# Editing a helical minibinder against a Finegoldia Fur family regulator

The surface this binder covered on its target, a Fur family transcriptional regulator from Finegoldia, was mostly strands and their connecting loops. It mixed exposed hydrophobic side chains with acidic residues and accessible backbone. Every structure described here was computed, and every gain, loss or tie was likewise an estimate rather than a measurement.

Target sequence: MKNEVLLKNGLKITKARKLIISILEKEEDPISAEDLYEIFKKKENSNLSTIYRNLKILKSKEIVEVVCEIDGISYYRLKGKKHKHSIICESCGKIIPIDHCPVEKIEMDLEDKTGFKIDSHNLEFRGICPDCQKKNETK

Starting binder, 76 residues: MRHLLFRAERLWRAVVRAFNRLLKDKSSRRLRRAYEQAIHRFVQLSRRIIRLDPKYKPMFKEYIKLIVLQAKILNQ

The binder's third helix supplied most of the starting contacts, lying against the target's Pro30, Cys68, Ile70, Tyr75 and Ile95. Its first helix covered the target's Ile88 to Gly93 segment, and its second met the target's Asp71. Each variant was made from and compared with the template, meaning the best design up to that point.

## Asn75Gly

Where Asn75Gly was made, the binder's predicted affinity was preserved. Asn75, at the end of the third helix, had hydrogen bonded to the backbone of the target's Val67, whereas glycine kept no lasting contact. That bond apparently contributed little, perhaps because water could replace it. The starting design remained the template.

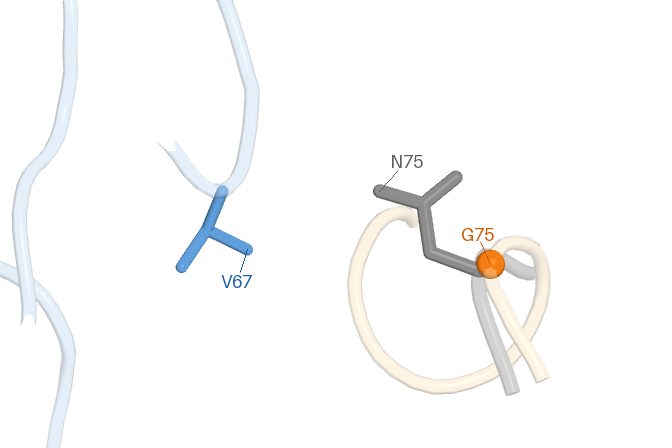
Asn75Gly beside the target's Val67, with the old residue in gray, the new one in orange and the target's residues in blue. Only one of the repeated predictions is pictured each time, with dashes for its possible hydrogen bonds; a bond that most other predictions lack is treated as absent in the text.

## Asn75Tyr

When the binder carried Asn75Tyr, its affinity was predicted to hold steady. The tyrosine gave up the same hydrogen bond and only grazed the target's Val67. With both glycine and a large aromatic tolerated, this position seemed to matter little, and asparagine stayed.

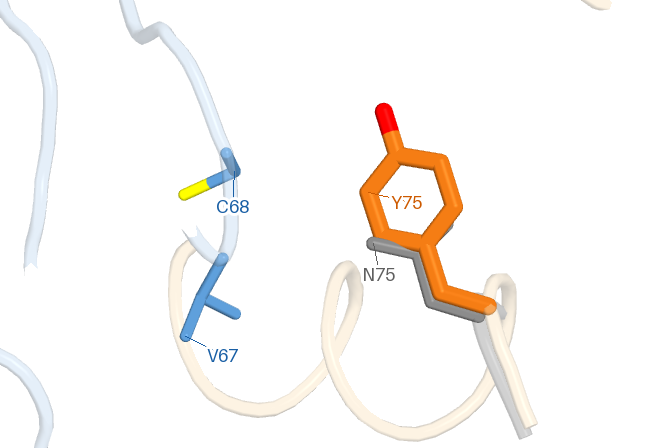
Asn75Tyr with the target's Val67 and Cys68.

## Lys24Tyr + Leu66Glu

Following Lys24Tyr + Leu66Glu, the binder was expected to bind as strongly as before. In the first helix, Tyr24 rested against the target's Arg126, which lysine had only brushed. In the third, Glu66 traded leucine's packing against the target's Ile95 for a hydrogen bond to its backbone. The binder's Gln70 and Ile73 also gained contacts, but the changes brought no net benefit and neither edit was kept.

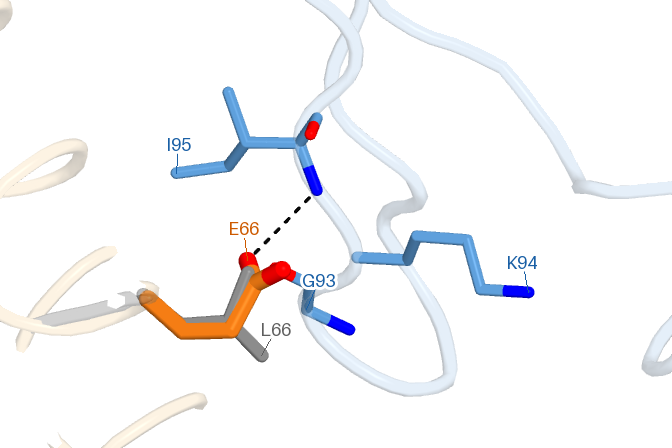
Leu66Glu with the target's Gly93, Lys94 and Ile95.

## Gln76Ile

With Gln76Ile, the modelled complex appeared less stable than the template. The binder's terminal glutamine had lightly touched the target's His83, Asn122 and Glu124. Those polar neighbours may suit an amide better than a hydrocarbon, but the variant could not be placed reliably, so this explanation stayed tentative. Glutamine was retained.

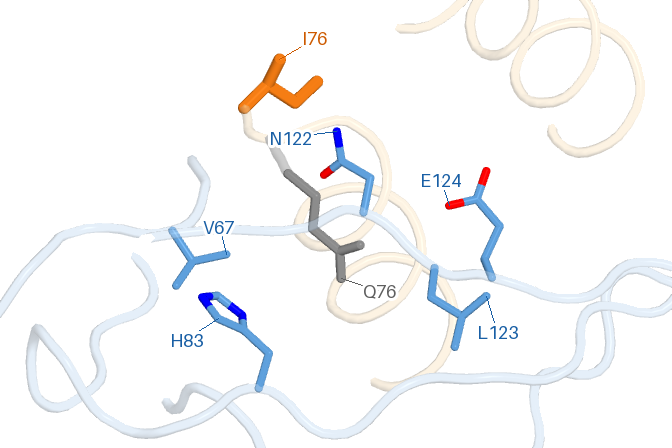
Gln76Ile laid onto the template's pose, near the target's His83, Asn122 and Glu124.

## Ala71Leu

For predicted binding, Ala71Leu was inconsequential. Alanine in the third helix touched the target's Cys68, and leucine extended that contact to Ile70. Elsewhere, the binder's His40, Ile64 and Lys65 gained packing, while its Trp12 lost a hydrogen bond to the backbone of the target's Cys92. The gains and the loss may have cancelled, and the edit was dropped.

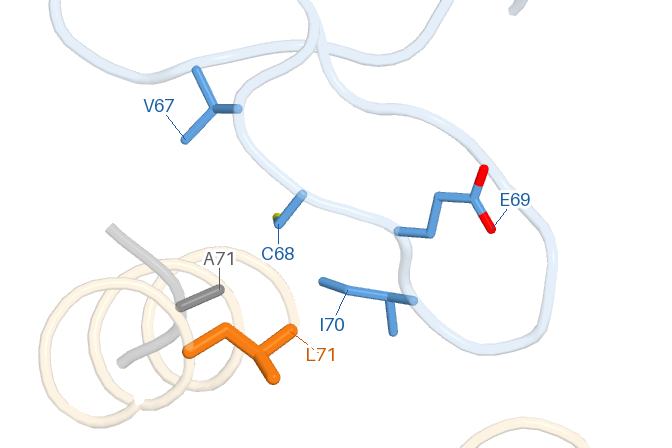
Ala71Leu against the target's Val67, Cys68, Glu69 and Ile70.

## Ala71Lys

Where Ala71Lys was made, computed affinity climbed. Lysine lay along the target's Cys68, Glu69 and Ile70 and hydrogen bonded to the Glu69 backbone, a good use of a hydrocarbon stem with a polar tip. The binder's His40, Ile64 and Trp12 changed contacts as they had with leucine, and its Gln76 settled against the target's Glu124. Since leucine had also reached the target's Ile70 without benefit, engaging Glu69 was the likelier source of the gain. This variant became the template.

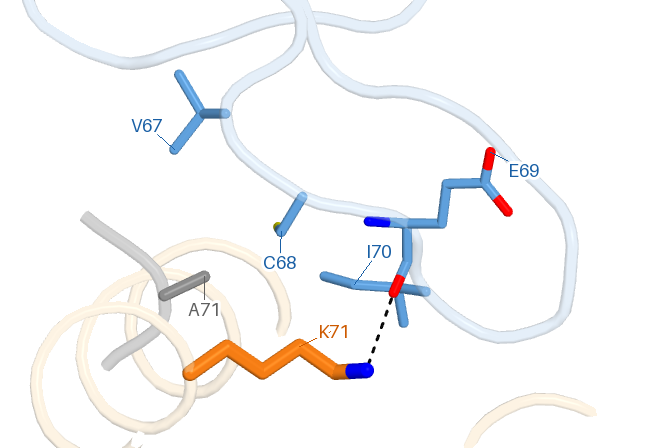
Ala71Lys against the target's Val67, Cys68, Glu69 and Ile70.

## Lys24Arg

When the binder carried Lys24Arg, its expected affinity held steady. Lys24 had no persistent partner in this template, and arginine only skimmed the target's Glu90. The opposite charges formed no salt bridge, which may explain the tie. Lysine stayed.

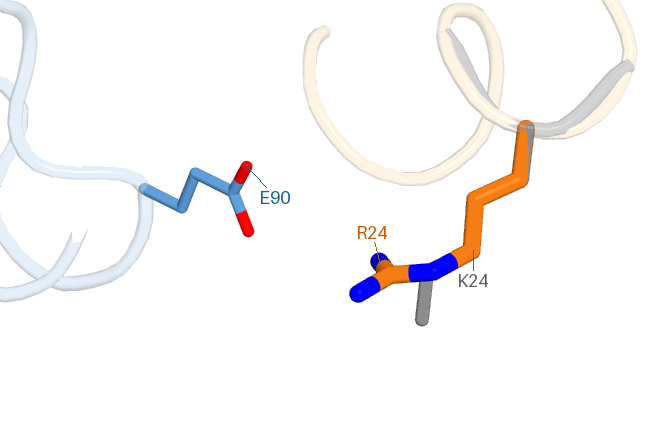
Lys24Arg near the target's Glu90, with the old binder laid onto the new pose.

## Asn20Ser + Val43Glu

Following Asn20Ser + Val43Glu, the binder was predicted to bind far more weakly, and no dependable pose emerged. In the template, Asn20 made glancing contact with the target's Cys92 and Gly93, while Val43 in the second helix sat against the target's Asp71. Glutamate there would put one negative charge beside another, a plausible cause of the drop. Neither edit was tested alone, however, and both were discarded.

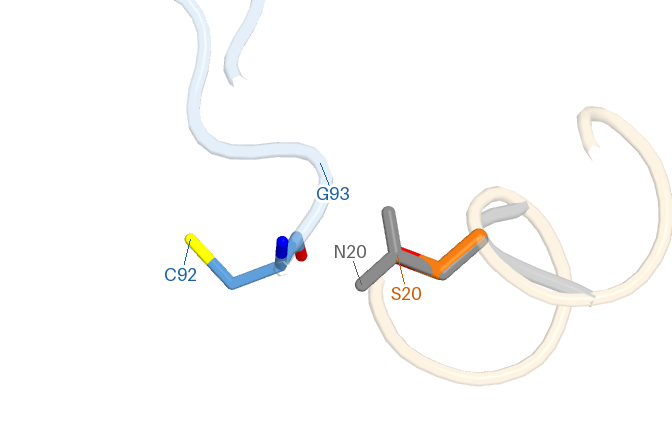
Asn20Ser laid onto the template's pose, beside the target's Cys92 and Gly93.

## Ile73Glu

With Ile73Glu, the computed complex appeared as stable as the template. Isoleucine in the third helix had nestled against the target's Ile88 and Ile95. Glutamate abandoned both and sat near the similarly charged Glu124 of the target, while the binder's Phe19 and Gln76 also lost packing. These unfavorable-looking changes did not explain the tie. The template kept isoleucine.

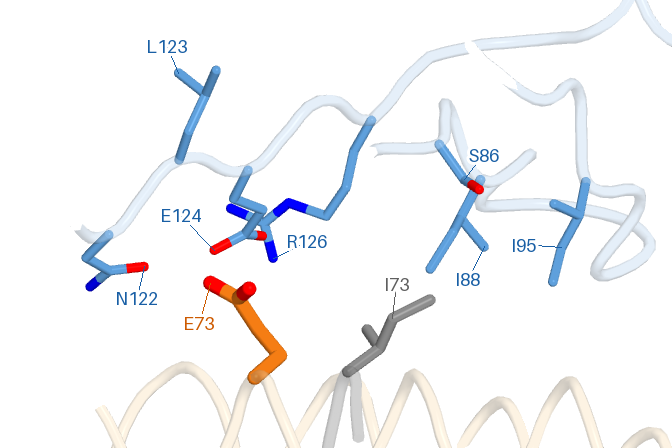
Ile73Glu among target residues including Ile88, Ile95 and Glu124.

## Leu69Met

For modelled binding, Leu69Met made no real difference. Both side chains leaned from the third helix onto the target's Ile95. One hydrophobic residue seemingly stood in for another of similar size, and the edit was not carried forward.

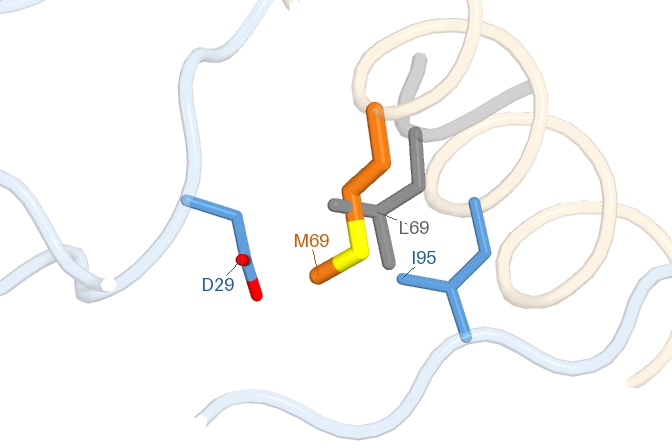
Leu69Met with the target's Asp29 and Ile95.

## Lys71Val

Where Lys71Val was made, predicted affinity fell. Valine reached only the target's Cys68, losing the packing against Glu69 and Ile70 along with the backbone hydrogen bond. It is short, has no side-chain donor and is less comfortable in a helix. The result supported the idea that this position rewarded reach combined with a polar tip, and Lys71 stayed.

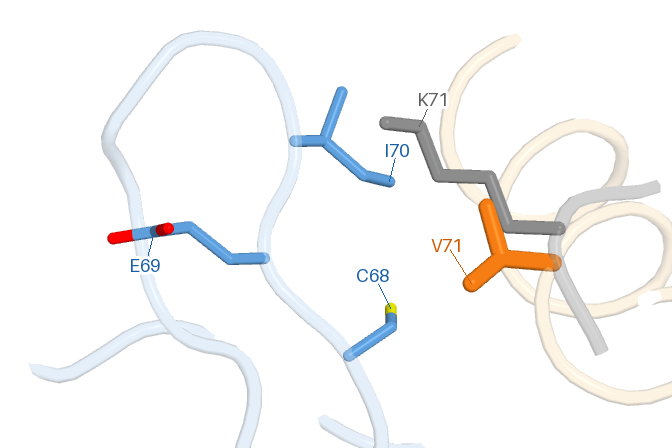
Lys71Val with the target's Cys68, Glu69 and Ile70.

## Leu66Arg + Leu69Ala

When the binder carried Leu66Arg + Leu69Ala, its computed affinity rose. Leu66 had no stable contact in this template, whereas arginine stretched along the target's Gly93, Lys94 and Ile95. One helical turn away, Ala69 replaced leucine's packing on the target's Ile95 with light contacts to that residue and Ser86.

The binder's Trp12 regained its bond to the target's Cys92 backbone and met Gly93, while the binder's Phe19 eased off the target's Ile88. Alanine may have made room for this arrangement, although the pair did not separate the two contributions. Both edits entered the template.

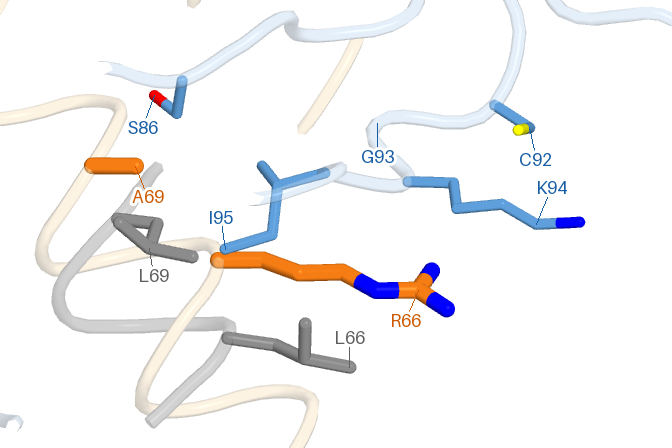
Leu66Arg + Leu69Ala with the target's Ser86, Cys92, Gly93, Lys94 and Ile95.

## Asn20Leu

Following Asn20Leu, the binder was modelled to bind about as strongly as before. Asparagine's hydrogen bond to the backbone of the target's Glu90 gave way to leucine packing against the same residue. The binder's Val68, Ile73 and Asn75 gained contacts, while its Trp12 and Arg66 lost some. It looked like an even trade, and Asn20 remained.

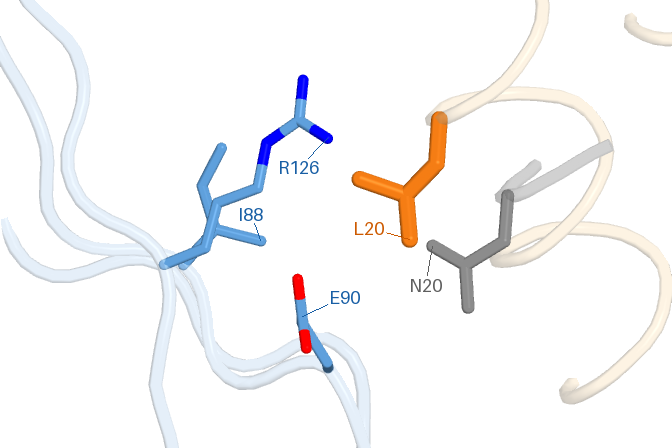
Asn20Leu with the target's Ile88, Glu90 and Arg126.

## Val16Lys + Phe19Trp

With Val16Lys + Phe19Trp, the predicted complex appeared less stable than the template. Lys16 lost valine's contact with the target's Cys92. Phe19 had hardly reached the target's Ile88, whereas tryptophan pressed against Gly93 and Ile95 and bonded to the Gly93 backbone.

Meanwhile, the binder's Trp12 and Asn20 lost their hydrogen bonds to the target's backbone, and its Lys26 came near the target's positive Arg126. Together the edits may have shifted the first helix at a cost the new contacts could not repay. Neither was kept.

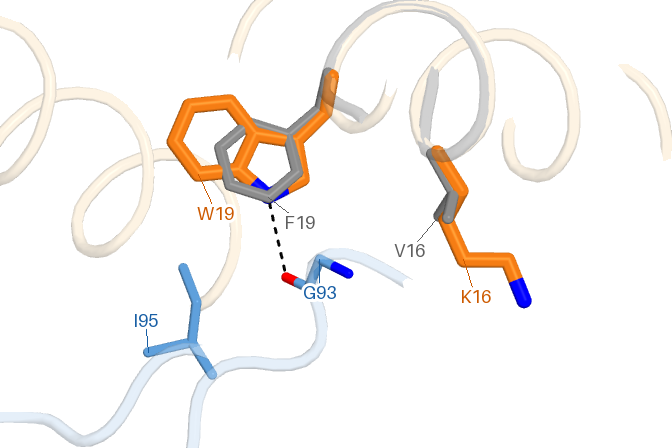
Val16Lys + Phe19Trp near the target's Gly93 and Ile95, with the old binder laid onto the new pose.

## Arg66Lys

For predicted binding, Arg66Lys was harmful. Lysine kept the positive charge and the contact with the target's Ile95, but no longer covered Gly93 and Lys94. The binder's Trp12 also lost packing, and a new bond from its Lys72 to the target's Lys84 backbone evidently did not compensate. Arginine's longer reach and flat guanidinium group therefore seemed to matter beyond charge, and Arg66 stayed.

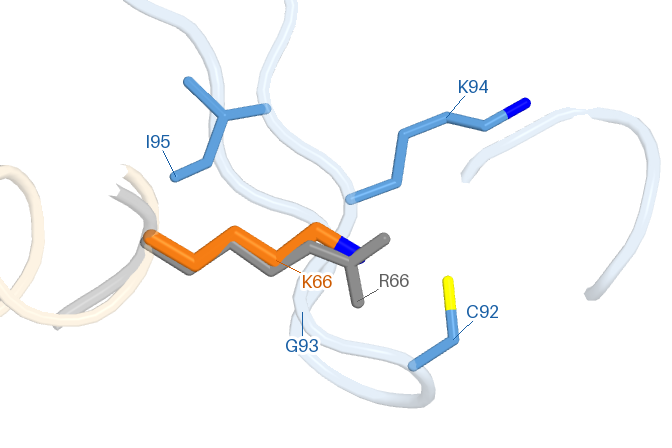
Arg66Lys with the target's Cys92, Gly93, Lys94 and Ile95.

## Lys72Met

Where Lys72Met was made, expected affinity climbed. Lysine in the third helix had rested on the target's Val67 alone, while methionine spanned both Pro30 and Val67. A flexible, uncharged side chain probably suited this hydrophobic patch better, especially as lysine had sat near the target's positive Arg77 in the starting design. The binder's Arg66 also gained a hydrogen bond to the target's Cys92 backbone, and the binder's Val68 returned to the target's Tyr75. The variant became the template.

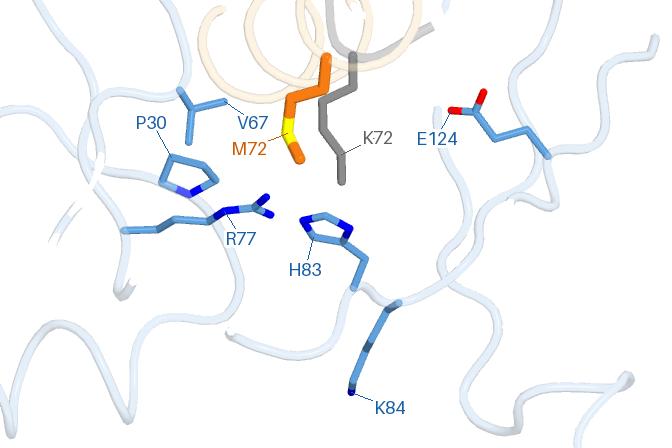
Lys72Met among target residues including Pro30, Val67 and Arg77.

## Lys24Arg, revisited

When this template carried Lys24Arg, its affinity was predicted to hold steady. Neither side chain held a lasting contact with the target. As the earlier arginine and tyrosine variants had suggested, position 24 seemed peripheral, and lysine was retained.

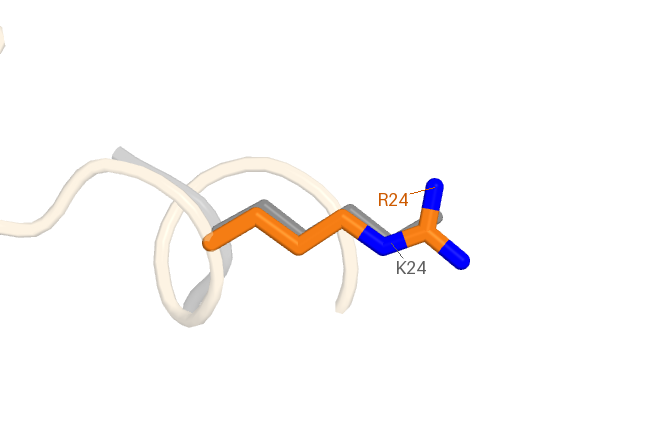
Lys24Arg, with no target residue close enough to be drawn.

## The best design and what the target favored

The best design combined Leu66Arg + Leu69Ala + Ala71Lys + Lys72Met. Its predicted binding was far better than that of the start, and its interface was modelled with confidence.

Final sequence: MRHLLFRAERLWRAVVRAFNRLLKDKSSRRLRRAYEQAIHRFVQLSRRIIRLDPKYKPMFKEYIKRIVAQKMILNQ

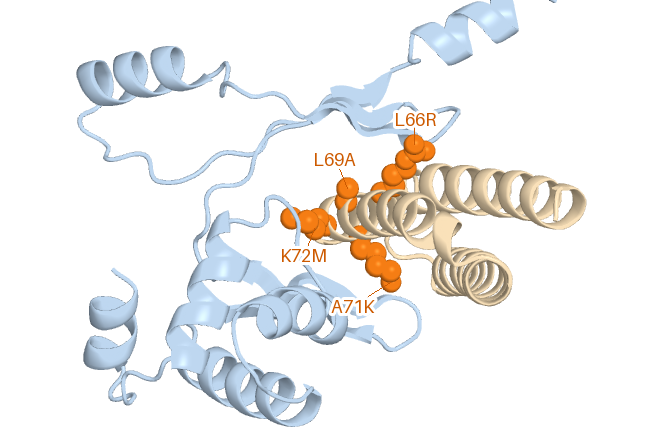
The whole final complex, with the target in pale blue, the binder in pale orange and the side chains that differ from the start as orange spheres.

The predictions favored an interface carried by the binder's third helix, with long side chains that could both pack along the target and donate hydrogen bonds to its backbone. That meant arginine at position 66, facing the target's Cys92 to Ile95, and lysine at 71, facing its Cys68 to Ile70. Around them, the binder's Ile64, Ile67, Val68 and Met72 gave hydrophobic cover to the target's Pro30, Val67, Ile70 and Tyr75. Alanine fitted at position 69, though its own contribution was never isolated.

Supporting contacts came from the binder's Trp12 and Asn20 on the target's Glu90 to Cys92 backbone, and from the binder's His40, Val43 and Arg47 around the target's Asp71. Its Lys61 and Lys65 formed salt bridges with the target's Asp35 and Asp29. Binder positions 24, 73 and 75 tolerated the replacements tried.

The predictions argued against lysine at binder position 66, valine at 71 and isoleucine at 76, and preferred methionine to a charged lysine at 72. Less certainly, because the evidence came from paired edits, they also favored keeping acidic side chains away from the target's Asp71 and avoiding added bulk that disturbed the first helix's hydrogen bonds to the target.